# A nanobody against barnase inhibitor, residue by residue

An aspartate on a helix of bacterial barnase inhibitor sits ringed by hydrogen-bond donors from the starting nanobody. Beyond it, the site continues through more acidic side chains and a tyrosine to a loop bearing lysines. All structures and binding effects described here are computed, and confirming them would take experiments.

Target sequence: MKLKKLSIDFSYIKTADEFHNAMKVLFGFPDFYGMNFNAFNDCLNSLRYPEDGMSSIQLKKDECLLLEVKKIDHISDELRYNFLLSIKTVNYGSISFGDNPLIYLLLD

Starting nanobody: QVQLQESGGGLVQAGGSLRLSCTTSGFTSRIRRLSWFRQAPGEEREFVGAIFLSSGNTYYADSVKGRFTISRDNAKNTFYLQMNSLKTEDTAVYYCAATLERIRGEDPKSYWGQGTQVTVSS

Numbering runs sequentially along each chain and follows no antibody scheme. The aspartate is target Asp42, which faces the nanobody's second binding loop, CDR2. CDR1 meets target Asp52, and CDR3 lies across target Tyr49. Each mutant is made from the best design so far, the incumbent, and compared with it.

## The CDR3 edge and the Asp42 patch

With D107P, predicted affinity decreases. Asp107 in CDR3 only grazes target Lys61, and proline makes no lasting contact. However, binder Thr99, Arg104 and Ser110 lose their contacts with target Tyr49, Gly98 and Glu51, respectively, suggesting that proline's restricted backbone shifts this version of the loop. The starting design stays.

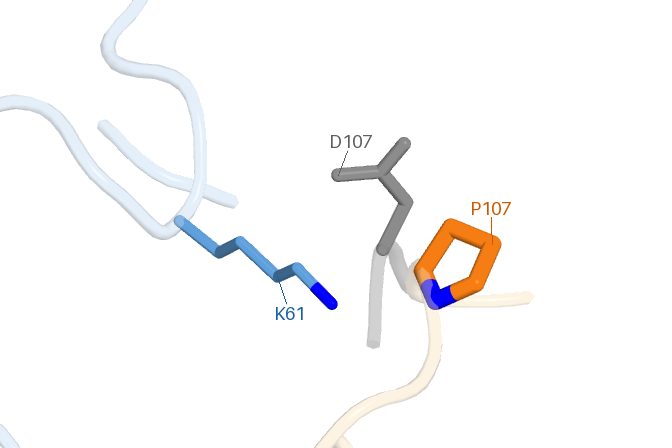
D107P beside target Lys61, with the old side chain gray, the new one orange and the target blue. These views use one predicted model apiece and draw its polar contacts as dashes; only those that persist from model to model count as bonds in the text.

Y59R+R104Y sharply decreases predicted affinity. In CDR2, Tyr59 hydrogen-bonds to target Asp42 and rests against it, along with target Phe32, Ala39 and Met54. In CDR3, Arg104 touches target Gly98. The mutant cannot be placed reliably. Arginine may be a poor substitute for the aromatic ring despite the nearby acid, but either mutation could be responsible.

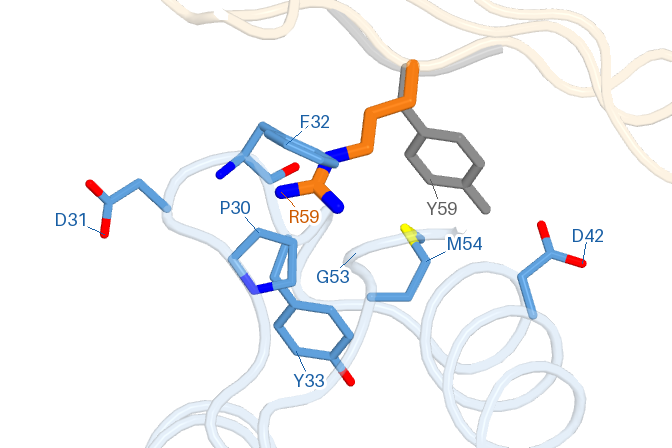
Y59R laid onto the incumbent's pose, near target Phe32, Asp42 and Met54.

Predicted affinity also decreases steeply for S55K+D107A. Ser55 in CDR2 donates a hydrogen bond to target Asp42, while binder Asp107 is peripheral. No dependable complex emerges. Lysine may be too long to replace a closely placed hydroxyl, though its effect is not isolated.

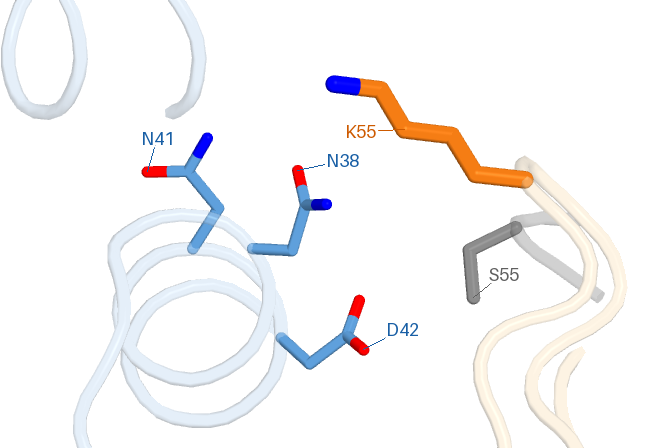
S55K near target Asn38, Asn41 and Asp42.

G105D leaves predicted affinity about the same and is not kept. At this CDR3 position, glycine and aspartate both merely brush target Lys61, so the added negative charge finds no firm partner.

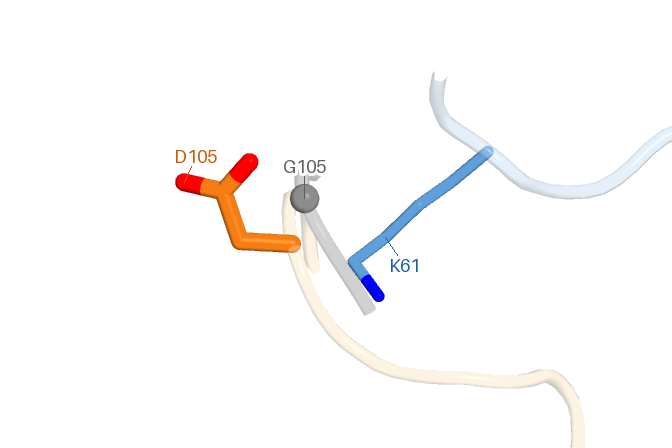
G105D beside target Lys61.

## CDR1 and CDR2 against the aspartates

R32Q+L100V brings a large decrease in predicted affinity. Arg32 in CDR1 forms a salt bridge with target Asp52, lies against target Tyr49, and hydrogen-bonds to the target's Ser46 and Asn45 backbone. Leu100 in CDR3 only skims that tyrosine. The mutant has no trustworthy pose, and losing arginine's charge and reach seems the likelier cause.

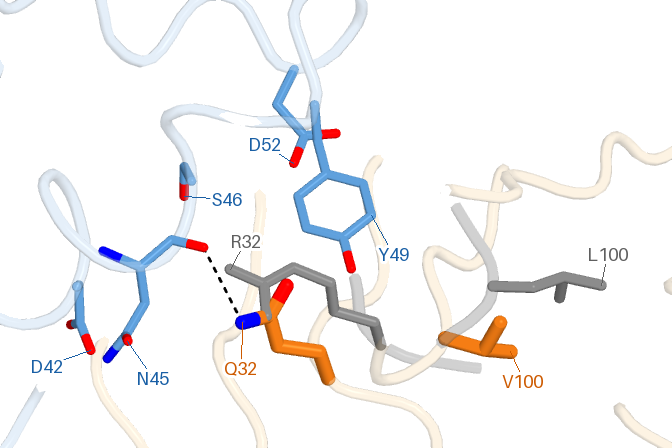
R32Q+L100V with target Asn45, Ser46, Tyr49 and Asp52.

For Y59N, predicted affinity decreases greatly. No reliable pose remains, and here a single mutation is responsible. Asparagine can form hydrogen bonds, but it is probably too small to reach target Asp42 while covering target Phe32 and Ala39 as tyrosine does.

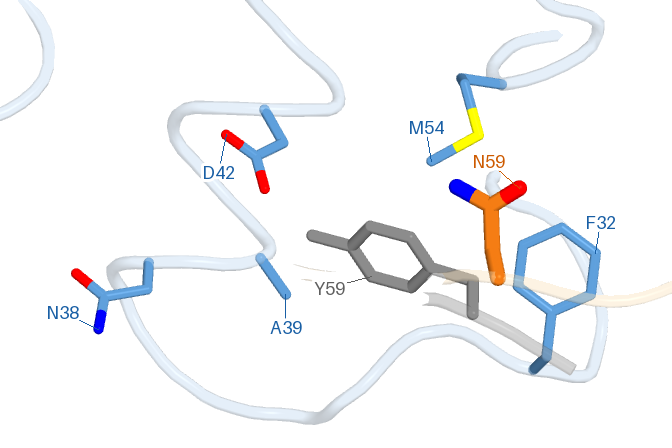
Y59N among target Phe32, Ala39, Asp42 and Met54.

R33Q+N57Y strongly decreases predicted affinity. Binder Arg33 holds target Asp52 through a salt bridge and a hydrogen bond to its backbone, and binder Asn57 hydrogen-bonds to target Asp42. The mutant's placement is uncertain. Glutamine removes a charge and tyrosine may crowd the Asp42 patch, so either could matter.

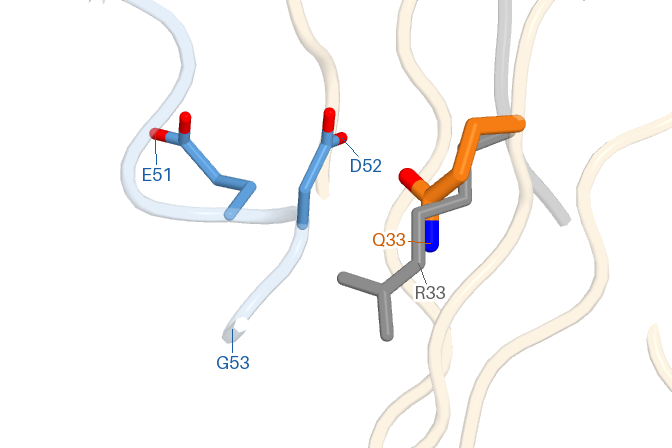
R33Q near target Glu51, Asp52 and Gly53.

With R33K+S54A, predicted affinity increases, and this mutant becomes the incumbent. Binder Lys33 keeps the packing and backbone hydrogen bond with target Asp52, though not the salt bridge. Position 54 in CDR2 has no stable contact as serine or alanine. Binder Tyr59, Thr99 and Arg104 also lose packing against target Met54, Tyr49 and Gly98, respectively. The contacts do not explain the gain, and neither mutation can be credited alone.

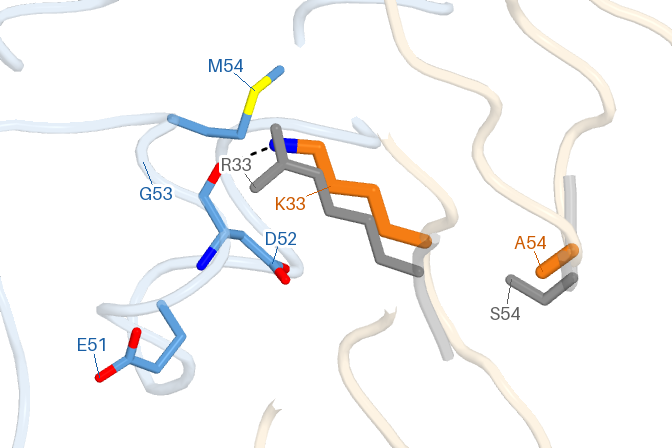
R33K+S54A with target Glu51, Asp52 and Met54.

Y59K decreases predicted affinity severely. The binder gives up tyrosine's packing and its hydrogen bond to target Asp42, and no convincing complex is found. Together with the arginine and asparagine mutants, this suggests that neither positive charge nor polarity can replace a ring tipped with a hydroxyl.

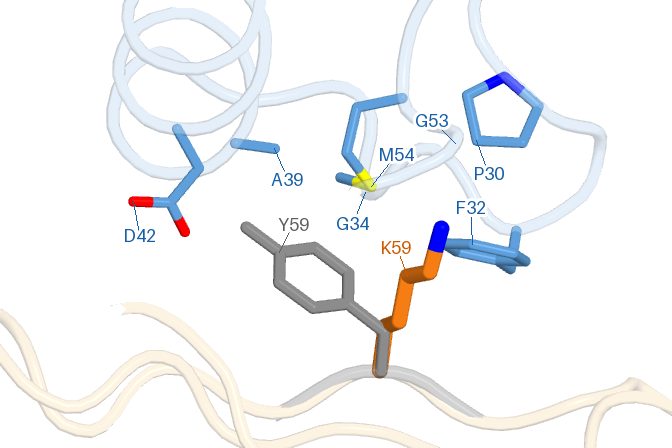
Y59K laid onto the incumbent's pose, near target Phe32, Ala39 and Asp42.

## Loop positions bordering the contact surface

Predicted affinity is essentially unchanged by I103T, so the incumbent stays. Neither isoleucine nor the smaller, more polar threonine steadily touches the target from this CDR3 position, which probably explains the tolerance.

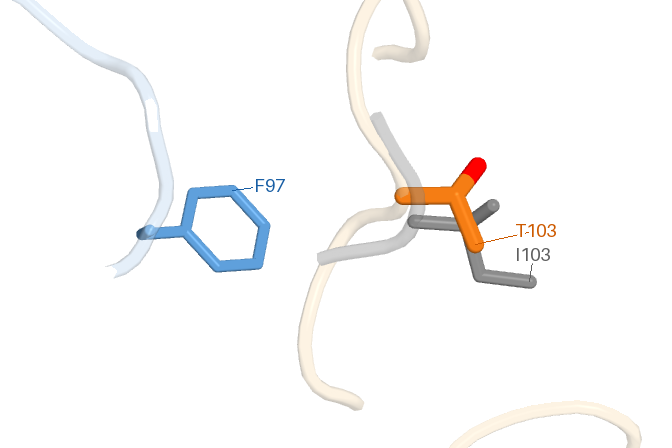
I103T with target Phe97.

K33R+L53P produces a steep decrease in predicted affinity. The restored binder Arg33 contacts target Asp52 just as lysine does, and CDR2 position 53 has no lasting contact before or after. The contacts therefore offer no explanation. Since the starting design accommodates arginine, a plausible inference is that proline strains the backbone beside binder Phe52.

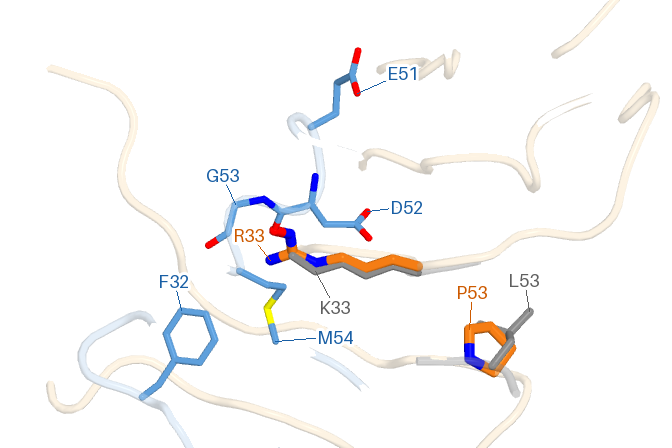
K33R+L53P near target Phe32, Asp52 and Met54.

After E106D, predicted affinity holds roughly level, and the mutation is not adopted. This CDR3 side chain shortens but keeps its charge, and neither version engages the target.

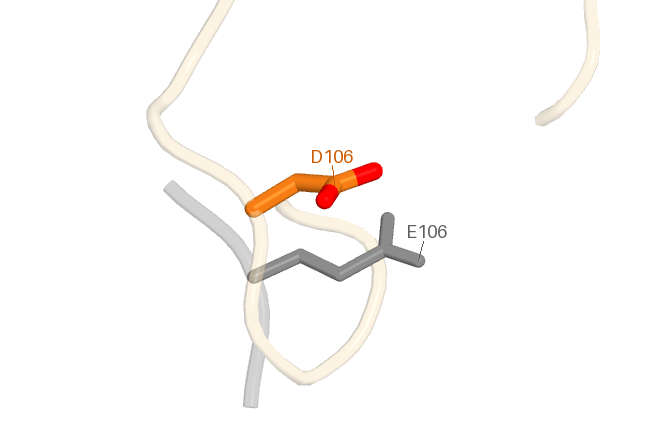
E106D, with no target residue close enough to draw.

## CDR3 and the target's lysine loop

G105E greatly increases predicted affinity and is carried forward. Where glycine only grazes target Lys61, binder Glu105 hydrogen-bonds to that residue's backbone and lies against target Lys60. Aspartate made no difference here in an earlier incumbent, so glutamate's extra reach probably matters more than charge alone.

The rest of CDR3 adjusts too. Binder Glu101 meets target Phe97, and binder Arg102 switches its salt bridge from target Asp99 to Glu51 while gaining a hydrogen bond to the target's Arg48 backbone. Binder Pro108 and Ser110 lose their packing on target Tyr49 and Glu51.

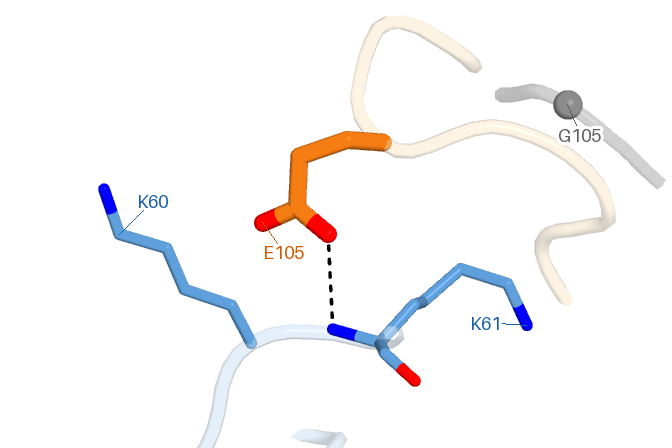
G105E near target Lys60 and Lys61, with the old binder laid onto the new pose.

Predicted affinity decreases with R104S. Binder Arg104 has only a glancing contact with target Lys61, and serine has no steady one. Yet the backbone of binder Arg102 loses its hydrogen bonds to target Tyr49 and Lys61, and binder Glu105 loses its bond to that lysine's backbone. Arginine may help position its neighbours.

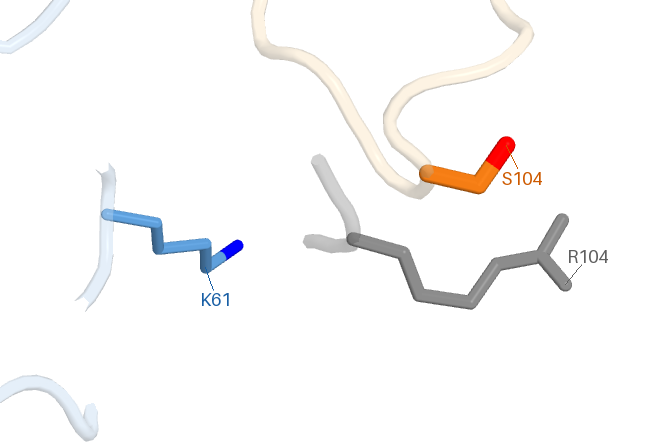
R104S beside target Lys61.

## The acidic centre and the span of CDR3

F52M+S55G decreases predicted affinity. In CDR2, methionine still lies against target Asp42 and Met54, as phenylalanine does, but glycine cannot supply serine's hydrogen bond to that aspartate. The backbone bond from binder Arg102 to target Tyr49 also disappears. The missing hydroxyl, the missing ring or greater flexibility could each contribute.

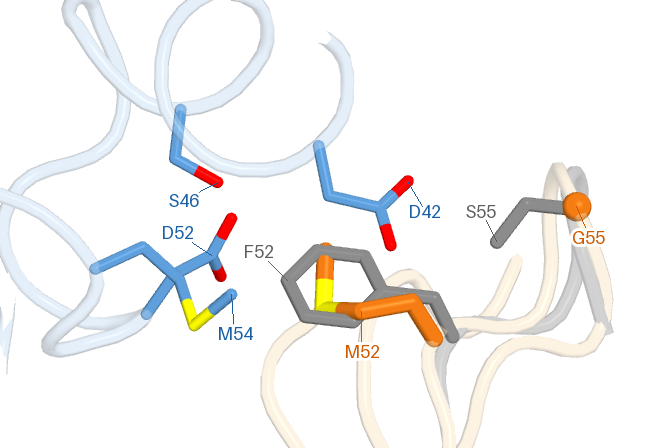
F52M+S55G with target Asp42, Ser46, Asp52 and Met54.

A large decrease in predicted affinity follows T99V+E105G. In the incumbent, binder Thr99 touches target Glu51 and Asp52 and hydrogen-bonds to the latter. Valine, similar in shape but without a hydroxyl, keeps only the Glu51 contact. Binder Gly105 gives up the hold on the lysine loop.

Binder Arg102 also loses its bonds to target Glu51 and Lys61 and sits near the like-charged target Arg48, while binder Pro108 and Ser110 regain their earlier packing. Much of this reverses the G105E rearrangement, although valine may add its own cost.

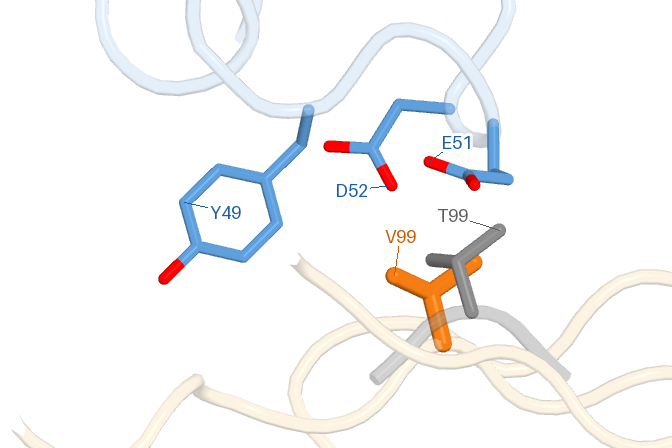
T99V near target Tyr49, Glu51 and Asp52.

For R32T+F52R, predicted affinity decreases sharply. The mutations remove binder Arg32, which pairs with target Asp52, and binder Phe52, which covers target Asp42 and Met54. No credible pose results. Threonine is short and neutral, and arginine may suit the methionine surface poorly, but the two effects cannot be separated.

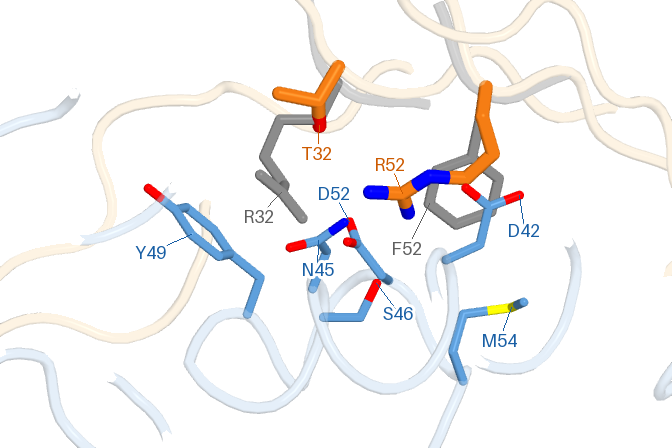
R32T+F52R laid onto the incumbent's pose, near target Asp42, Tyr49, Asp52 and Met54.

E106D+D107P increases predicted affinity, and both mutations are kept. Neither CDR3 position has a stable target contact before or after. Nearby, binder Arg104 settles against target Lys61 and binder Pro108 against target Pro50, while binder Glu105 loses its hydrogen bond to the Lys61 backbone.

The benefit is presumably one of loop shape. In earlier incumbents, E106D alone was neutral and D107P alone was unfavorable, so proline's effect seems to depend on its surroundings, perhaps Asp106 or Glu105 in the same loop.

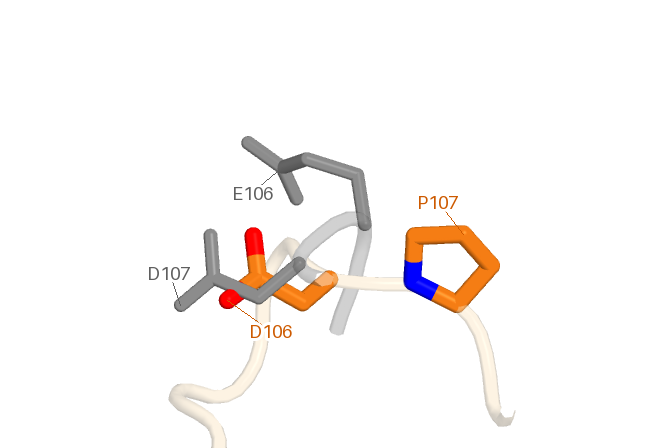
E106D+D107P, with no target residue near enough to show.

## The whole interface

The best design overall carries R33K+S54A+G105E+E106D+D107P. Its predicted affinity is far higher than the starting nanobody's, and its interface is modelled with confidence.

Final nanobody: QVQLQESGGGLVQAGGSLRLSCTTSGFTSRIRKLSWFRQAPGEEREFVGAIFLASGNTYYADSVKGRFTISRDNAKNTFYLQMNSLKTEDTAVYYCAATLERIREDPPKSYWGQGTQVTVSS

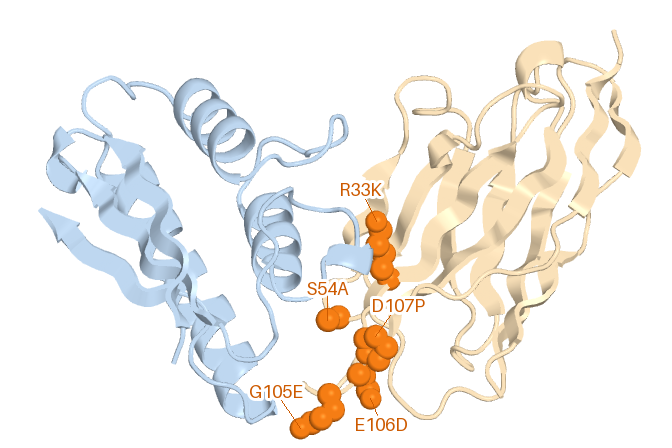
The whole final complex, with the target pale blue, the binder pale orange and side chains that differ from the start as orange spheres.

Around target Asp42, the predictions favor aromatic packing and neutral hydrogen-bond donors. Binder Tyr59 has the clearest support, with Ser55 and Asn57 adding hydrogen bonds, Phe52 covering target Met54, and framework Phe47 meeting target Phe32. At target Asp52, they favor long, positive side chains, here binder Arg32 and Lys33, alongside the hydroxyl of Thr99.

In CDR3, the favored arrangement has Arg102 engaging target Tyr49 and Glu51, with arginine at 104 and glutamate at 105 near the lysine loop. Binder Asp106 and Pro107 help as a pair in that setting, and position 103 tolerates threonine.

The predictions argue against replacing binder Tyr59 or shortening Arg104. Less directly, since the evidence comes from paired mutations, they discourage neutral residues at binder positions 32 and 33, proline at 53, and positive charges added to CDR2 simply because the target is acidic.